The target is the transcriptional activator HlyU from Rhodospirillales, possibly a single domain of it. Its site spans beta strands and neighbouring loops, mixing hydrophobic and charged side chains.

Target sequence: MSFFSKIFGLSSMDKEKAKPKDEPVMYEGYAIVPSPDKAESGQWRLSGYIKKLGENPDDPEMERFFLRADTFPSREEAVEFTVRKGRQIIDEQGKRLFVDGEPTGRA

The binder is a nanobody, with this starting sequence: QVQLAESGGGLVQPGGSLRLSCSASGGSGDIFYVGWYRQAPGKQRELVASITLSGGSETNYADSVKGRFTISRDNVEKRVYLEMNNLKPEDTAVYYCNAFANNKFYWGQGTQVTVSS

Folding the sequences together gives this model.
Amino acid sequence: MSFFSKIFGLSSMDKEKAKPKDEPVMYEGYAIVPSPDKAESGQWRLSGYIKKLGENPDDPEMERFFLRADTFPSREEAVEFTVRKGRQIIDEQGKRLFVDGEPTGRA
Amino acid sequence: QVQLAESGGGLVQPGGSLRLSCSASGGSGDIFYVGWYRQAPGKQRELVASITLSGGSETNYADSVKGRFTISRDNVEKRVYLEMNNLKPEDTAVYYCNAFANNKFYWGQGTQVTVSS
Repeated sequence: MSFFSKIFGLSSMDKEKAKPKDEPVMYEGYAIVPSPDKAESGQWRLSGYIKKLGENPDDPEMERFFLRADTFPSREEAVEFTVRKGRQIIDEQGKRLFVDGEPTGRA
Repeated sequence: QVQLAESGGGLVQPGGSLRLSCSASGGSGDIFYVGWYRQAPGKQRELVASITLSGGSETNYADSVKGRFTISRDNVEKRVYLEMNNLKPEDTAVYYCNAFANNKFYWGQGTQVTVSS
């Protein structure tokens, strides 16, 4: 794909354009990263990550994984509801989501 | 690896202007978010301005800089700018560029802005 690697000099690094993209959502200083997983039923499970910036530039970022039993027939639906759940978790827990100080965990 | 570089900091008198630039290199994925943060000595790092780089390029500003600072993007050169006008001594800080790409946050090394007579 010659012109698409154009001004960025590379080349054809974009050949996965056809793959669905799970755009992260910035909310209240957190990043919600949808990551639906396909269940054995063939439906898509509500799951994703909430990520927080470290307090200093050298601090590692922190994240919390969340998974719910809800499933959806399409991945796009699962992404939508994962983002909604991520916002709800942030609204309900706020600063306490990372209070234990661990770099990873569950929410 | 995405690497971020800030430029444009310096010493300026109150009421003056500066334009900070954040450029990204390395990495193969899209950048979805860029934020400018600042940290004054003895204070916690705070968000100054941010821009999403998907959709309509939504911007956000801290109350303390609204009307004085403008964040913008340059699609051709892959840069994000922070235009700082009517600078005040309380704007003195190290300014950091932050970006979200490849499902990670990346930080630049920071650029000093000093507003002083």

All structures and outcomes here come from computation, and no affinity has been measured. Residues are numbered sequentially along each chain, not by an antibody scheme.

Initially, the binder's CDR3 loop lays Phe100 and Phe105 against the strands around target Ala31 and Lys51. In CDR1, Phe32 meets target Glu23 and Pro24, and Tyr33 meets Met26. Framework residues cover target Leu53, Asn56 and Pro57. This design is the first baseline, and every replacement is made in the binder.

Does predicted binding go down after changing Asn98 to Ser and Phe100 to Ser?

Result: Yes, sharply. In CDR3, Phe100 rests on target Pro24, Ala31, Val33 and Lys51, while Asn98 only grazes Leu53. The variant has no reliable placement on the target. Losing the ring is the likelier cause, though the replacements are not separated.

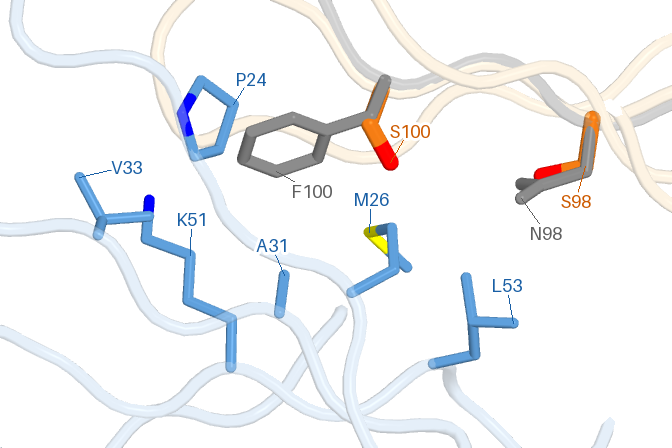
Phe100 to Ser and Asn98 to Ser are overlaid on the earlier pose, with old side chains gray, new ones orange, and target residues including Pro24, Val33, Lys51 and Leu53 blue. These views use one predicted model apiece and draw its polar contacts as dashes; only those that persist from model to model count as bonds in the text.

Suppose Ser28 to Gly and Phe100 to Ser are introduced. What happens to binding?

Result: It is predicted to weaken greatly. Ser28 in CDR1 has no lasting target contact, and again no dependable complex emerges. The shared replacement suggests that small, polar serine cannot cover the patch beneath Phe100.

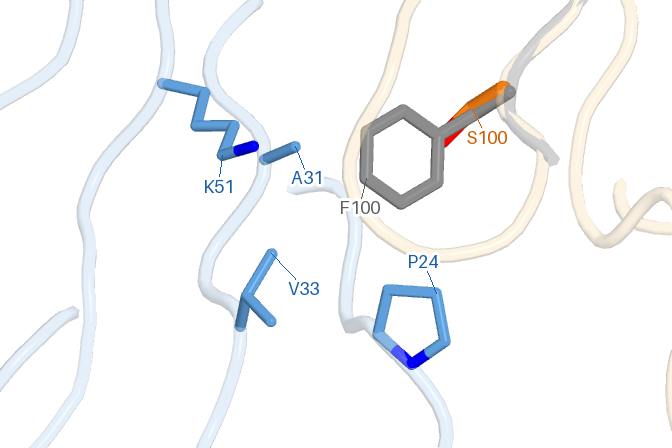
Phe100 to Ser is overlaid on the earlier pose beside target Pro24, Ala31, Val33 and Lys51.

Do Thr52 to Ile and Phe105 to Trp compromise binding?

Result: They don't; predicted binding is much stronger, and this variant becomes the baseline. In CDR2, Ile52 reaches target Met26, where threonine makes no consistent contact. Trp105 keeps phenylalanine's packing against target Met26, Ala31, Lys51 and Leu53 and its backbone hydrogen bond to Glu61. It adds packing with Tyr30, Lys52 and Glu61 and a hydrogen bond to the Lys51 backbone, as suits a larger ring bearing an NH donor.

The binder also resettles: its Phe32 and Phe100 reach Met26, its Trp107 bonds to the target's Gly54 backbone, and its Ser54 loses a hydrogen bond to Glu23. Both replacements may contribute.

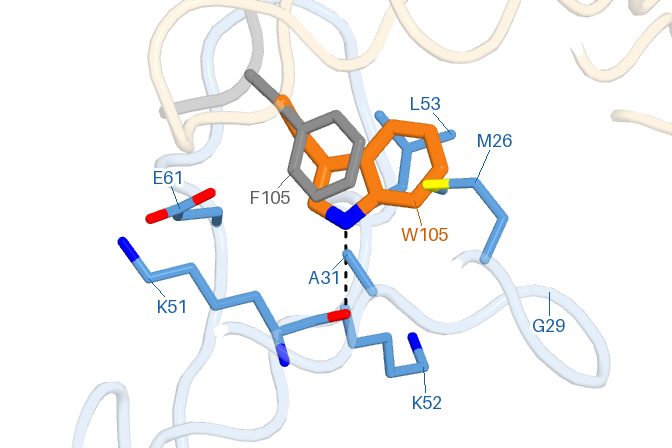
Phe105 to Trp appears among target Met26, Ala31, Lys51, Lys52, Leu53 and Glu61.

Is binding expected to fall with Phe32 to Pro and Lys104 to Ser?

Result: Yes, steeply. Phe32 touches target Glu23, Pro24 and Met26, whereas proline keeps only Pro24. In CDR3, Lys104 lies against target Glu61, which serine hardly reaches. The binder shifts and sheds other contacts. Lost ring surface and lost charge attraction are both plausible causes.

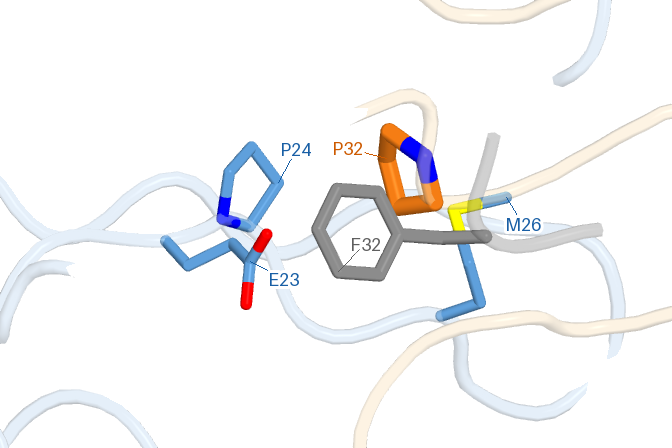
Phe32 to Pro is shown with target Glu23, Pro24 and Met26.

What would changing Asn98 to His do to binding?

Result: It would be expected to weaken it severely. In this baseline Asn98 sits against target Leu53, and with histidine no convincing pose is found. The rigid, polar ring may fit poorly beside that leucine.

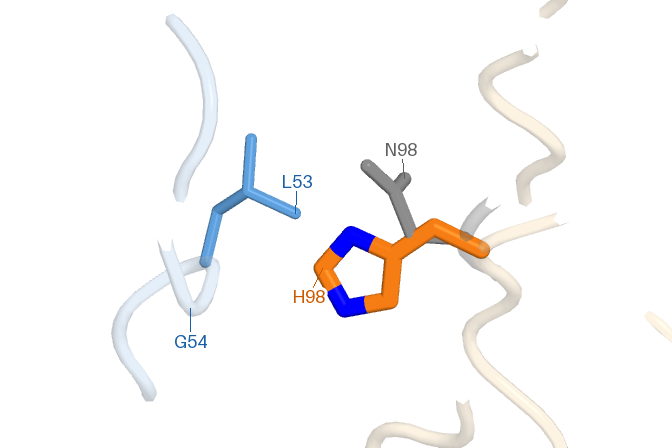
Asn98 to His is shown with target Leu53 and Gly54.

Does Ile52 to Leu impair predicted binding?

Result: Yes, badly. Ile52 leans on target Met26, but the leucine variant cannot be placed with confidence. Since the two are alike in size and hydrophobicity, the position of the branch seems to matter.

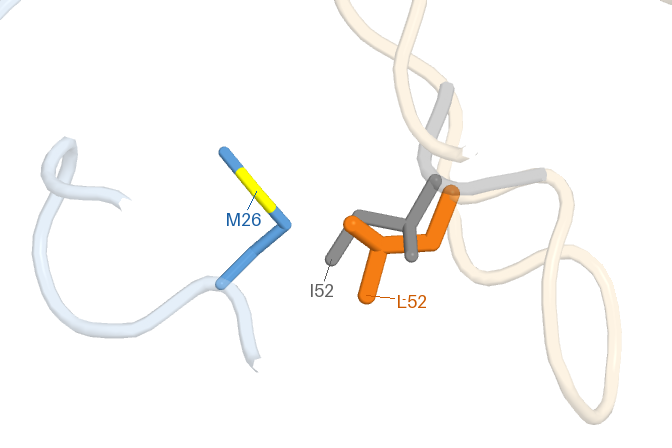
Ile52 to Leu appears beside target Met26.

After changing Asp30 to Tyr, does modelled binding drop?

Result: Yes, it drops. Neither side chain at this CDR1 position holds a steady contact with the target. The pose moves, but the contacts do not explain the loss.

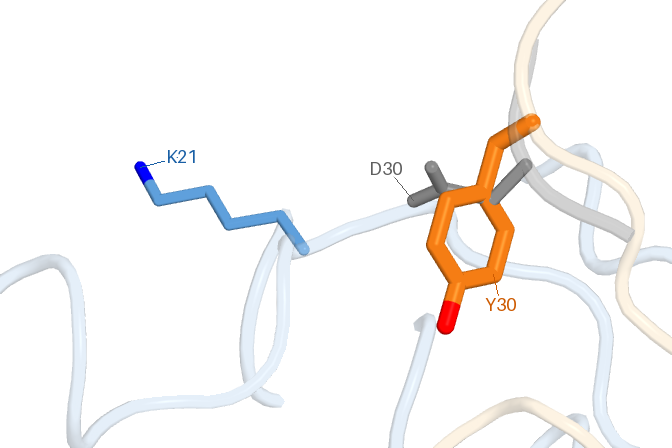
Asp30 to Tyr is drawn with target Lys21.

Suppose the binder carries Phe32 to Ala and Tyr33 to Asp. How does it fare?

Result: It is predicted to bind far more weakly, and no trustworthy pose remains. The two rings normally cover target Glu23, Pro24 and Met26. Removing them may strip that cover while putting a negative charge beside nonpolar methionine.

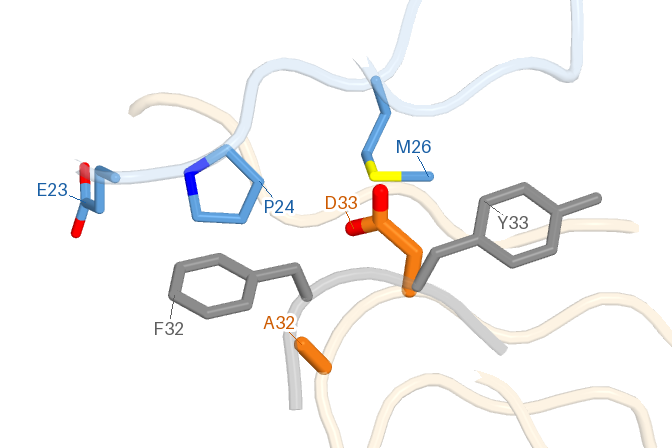
Phe32 to Ala and Tyr33 to Asp are overlaid on the earlier pose by target Glu23, Pro24 and Met26.

Is binding compromised by Trp105 to Glu?

Result: Yes, the predicted loss is large. Trp105 spans the centre of the site, and the variant has no reliable pose. Glutamate lacks both the broad ring and its donor, and may be repelled by target Glu61.

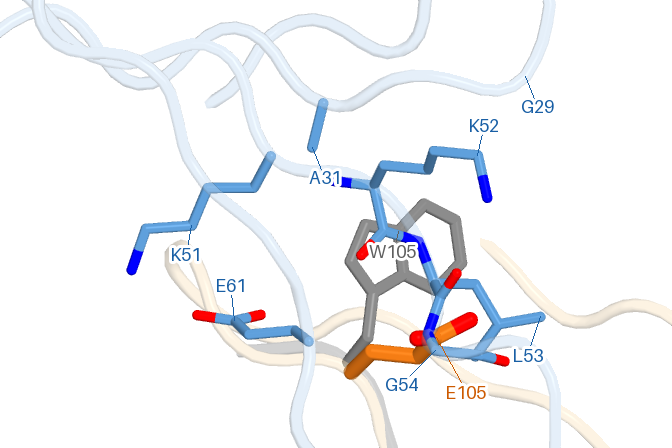
Trp105 to Glu is overlaid on the earlier pose among target Ala31, Lys51, Leu53 and Glu61.

Does computed binding decline with Ile52 to Tyr and Asn98 to Ser?

Result: Yes, greatly. Tyr52 still meets target Met26, but Ser98 only brushes Leu53. The shifted binder regains the bond from Ser54 to target Glu23, yet loses packing from its Phe32 to target Met26, its Arg45 to Pro57 and its Trp105 to Tyr30. Bulky tyrosine may displace the binder, or serine may leave a gap.

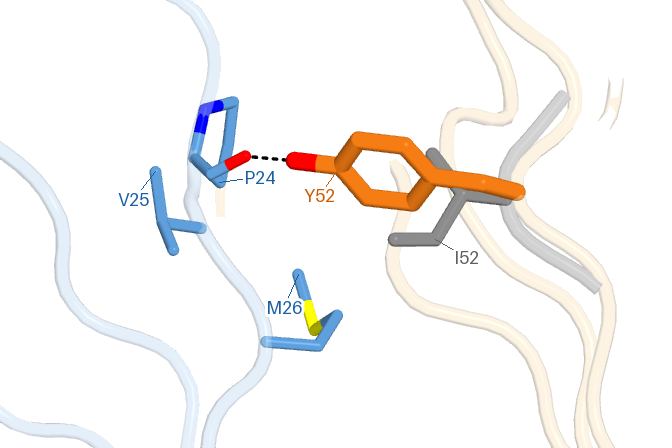
Ile52 to Tyr appears by target Pro24, Val25 and Met26, with the old binder overlaid on the new pose.

If Asn103 to Phe and Trp105 to Arg are introduced, what happens to binding?

Result: It is expected to weaken greatly. In the baseline, CDR3 residue Asn103 uses its backbone to hydrogen bond to target Lys51, while Trp105 covers Met26, Ala31, Leu53 and their neighbours. The variant yields no credible complex. Arginine can donate hydrogen bonds, but its flexible, charged chain probably cannot stand in for a flat ring, especially near target Lys51 and Lys52. This agrees with the glutamate variant, although Phe103 may share the blame.

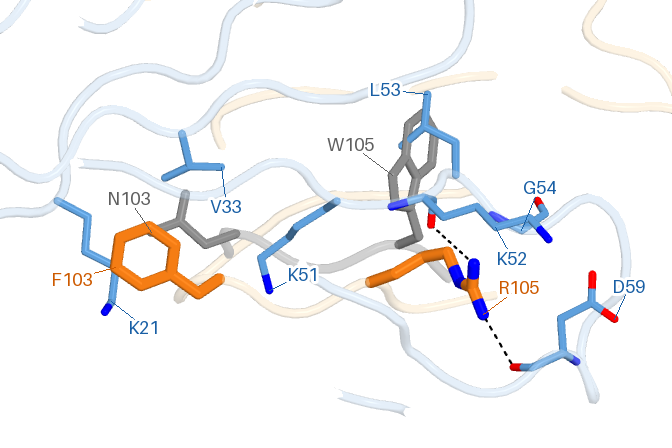
Trp105 to Arg and Asn103 to Phe are shown with target residues including Val33, Lys51, Lys52 and Leu53.

Does Asp30 to Trp compromise binding?

Result: Yes, predicted binding is weaker. Aspartate has no stable partner, and tryptophan merely skims target Gly9 and Ser11, outside the site, as the pose shifts. As with tyrosine, a large ring apparently gains little here, though the reason for the decline is unclear.

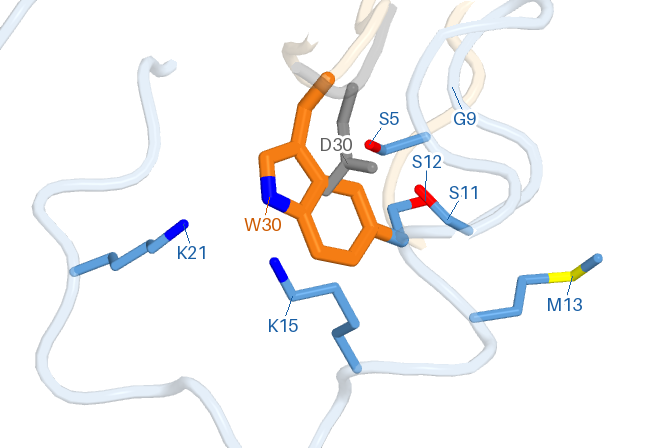
Asp30 to Trp appears with target residues including Gly9, Ser11 and Lys21, with the old binder overlaid on the new pose.

Does predicted binding go down after changing Phe32 to Leu and Tyr33 to Arg?

Result: Yes, by a wide margin. Leu32 still touches target Glu23, Pro24 and Met26, and Arg33 still meets Met26. The losses appear elsewhere as the binder moves: its framework Tyr96 leaves target Pro57, its Phe100 leaves Val33, and its Trp105 leaves Tyr30. One or both CDR1 rings may help seat the rest of the interface, so that touching the same residues is not enough.

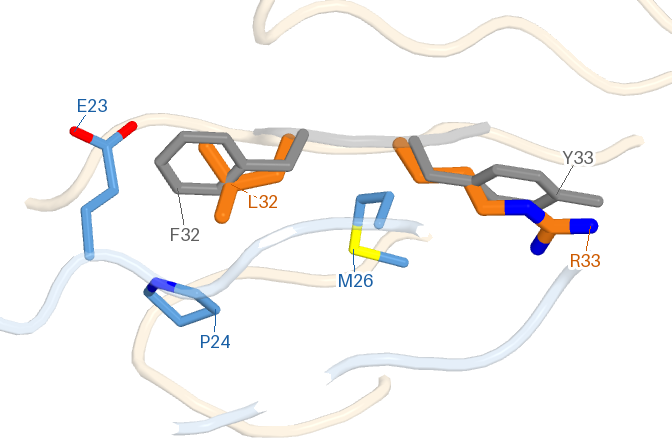
Phe32 to Leu and Tyr33 to Arg are drawn beside target Glu23, Pro24 and Met26.

Suppose Phe32 to Trp is paired with Phe100 to Leu. What becomes of binding?

Result: It is computed to be much weaker. In the baseline, Phe100 bridges target Pro24, Met26, Ala31, Val33 and Lys51, and Phe32 shares Pro24 and Met26 with it. The variant has no dependable placement. Leucine is hydrophobic but may lack the breadth to span this patch, while tryptophan may crowd its edge. The two effects cannot be told apart here.

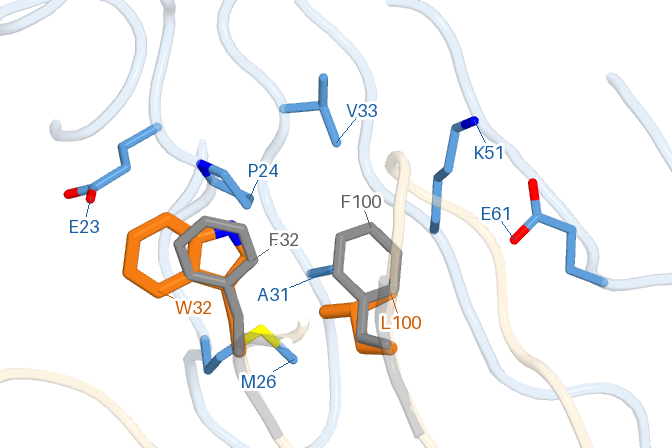
Phe100 to Leu and Phe32 to Trp are overlaid on the earlier pose near target Glu23, Pro24, Met26, Ala31, Val33 and Lys51.

Is modelled binding harmed by Ile52 to Val?

Result: Yes, severely. Valine keeps isoleucine's branch next to the backbone and still touches target Met26, but it is one carbon shorter. The binder shifts, and its Phe32, Tyr96 and Trp105 lose touch with target Met26, Pro57 and Tyr30, respectively. Together with the leucine and tyrosine variants, this suggests that position 52 depends on both the length and the shape of isoleucine.

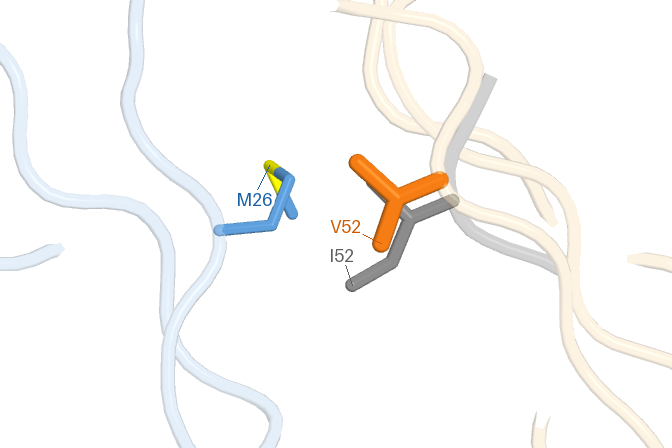
Ile52 to Val is shown next to target Met26.

Does computed binding fall with Phe32 to Tyr and Asn103 to Asp?

Result: No, it rises instead, and this variant becomes the baseline. Tyr32 lies against target Glu23, Pro24 and Met26 just as phenylalanine does, and Asp103 keeps the backbone hydrogen bond to target Lys51. The unchanged contacts do not explain the gain. Aspartate's negative charge may attract that lysine, or tyrosine's hydroxyl may suit the polar edge of the site, but neither replacement can be credited alone.

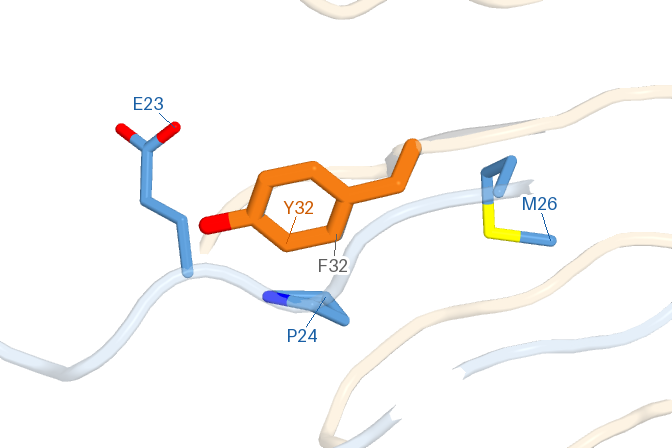
Phe32 to Tyr appears with target Glu23, Pro24 and Met26.

What would Phe100 to Leu and Asp103 to Asn do to binding?

Result: They would be expected to weaken it drastically. No reliable pose remains in place of the baseline's, where Phe100 covers the patch around target Ala31 and Val33 and Asp103 bonds to Lys51. Earlier baselines carry Asn103 and still settle on the target, so leucine is the likelier cause. Position 100 seems to need a flat ring as well as hydrophobicity.

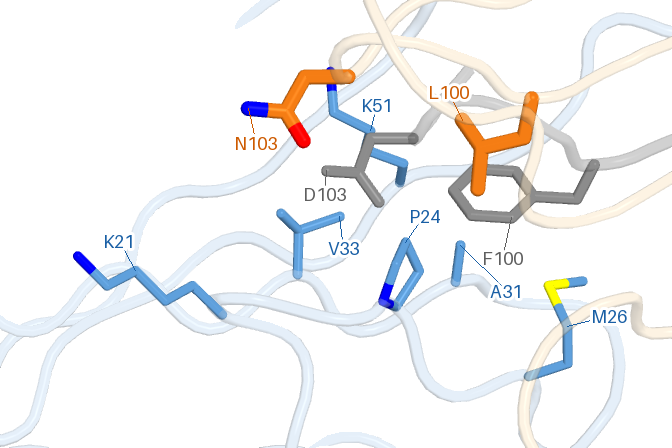
Phe100 to Leu and Asp103 to Asn are shown among target Pro24, Met26, Ala31, Val33 and Lys51.

Does Asn98 to Val impair predicted binding?

Result: It doesn't; it strengthens it, and this variant becomes the baseline. Val98 rests against target Leu53, as asparagine does. A compact, nonpolar side chain is probably a better partner for leucine than an amide, which gives up hydrogen bonds to water when it is buried. That reading also fits the variants with histidine and serine, both polar, one larger and the other smaller.

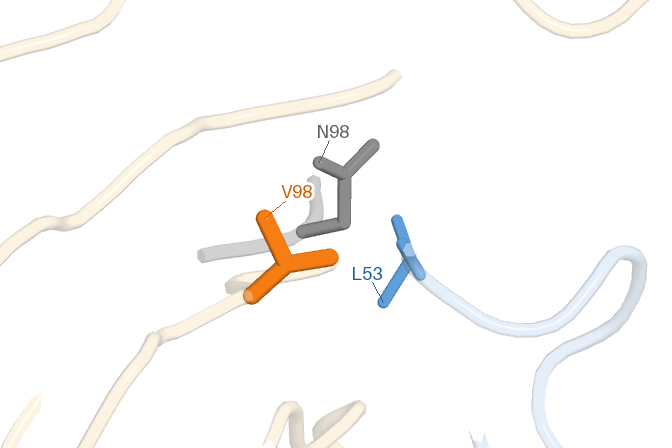
Asn98 to Val is drawn beside target Leu53.

After changing Tyr32 to Trp and Tyr106 to Met, does modelled binding drop?

Result: Yes, it goes down. Trp32 keeps target Glu23 and Pro24 but loses Met26. In CDR3, Tyr106 only grazes target Leu53, and methionine finds no lasting partner. As the binder moves, its Tyr96 leaves target Pro57, and its Trp105 loses both its packing and its backbone hydrogen bond with Glu61. The larger ring at position 32 may tilt the binder, or Tyr106 may help support CDR3.

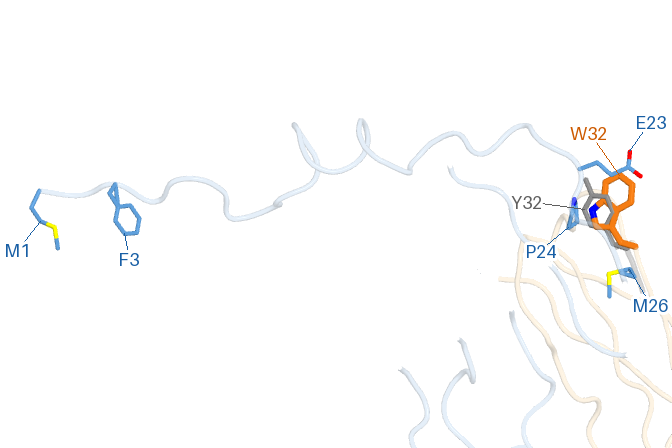
Tyr32 to Trp is shown with target residues including Glu23, Pro24 and Met26.

The best design is the baseline reached with Asn98 to Val, which also carries Phe32 to Tyr, Thr52 to Ile, Asn103 to Asp and Phe105 to Trp. It is predicted to bind far better than the starting design, and its interface is modelled with confidence.

Final sequence: QVQLAESGGGLVQPGGSLRLSCSASGGSGDIYYVGWYRQAPGKQRELVASIILSGGSETNYADSVKGRFTISRDNVEKRVYLEMNNLKPEDTAVYYCVAFANDKWYWGQGTQVTVSS

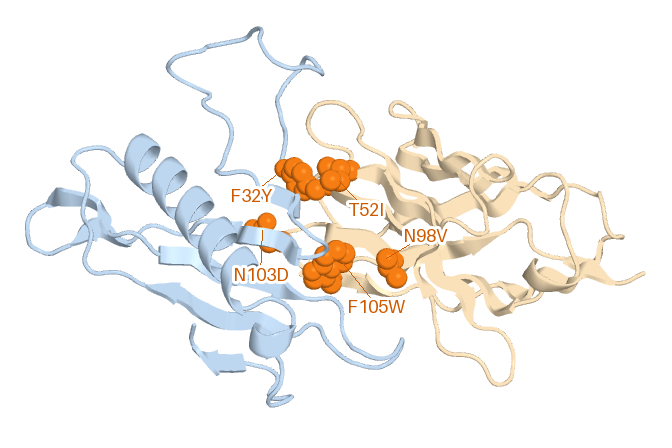
The whole final complex is shown with the target pale blue, the binder pale orange, and the side chains that differ from the start as orange spheres.

Against this target, the predictions favor a binder built around two aromatic residues in CDR3. Phe100 covers target Pro24, Met26, Ala31, Val33 and Lys51, while Trp105 stretches from Met26 to Leu53 and Glu61 and hydrogen bonds to the Lys51 backbone. Around target Met26, they favor the binder's Ile52, Tyr33 and a single ring, Tyr or Phe, at position 32. Beside target Leu53, they favor the small, nonpolar Val98. The best design also sets its Asp103 by target Lys51 and its Lys104 by Glu61, and its framework Tyr37, Arg45, Tyr96 and Trp107 hold the target stretch from Leu53 to Pro57.

The predictions argue against reshaping the binder's Ile52 even conservatively, and against histidine at 98, a charge at 105 or a large ring at 30. From paired replacements, with less certainty, they also argue against giving up the rings at 32, 33 and 100 or enlarging the one at 32.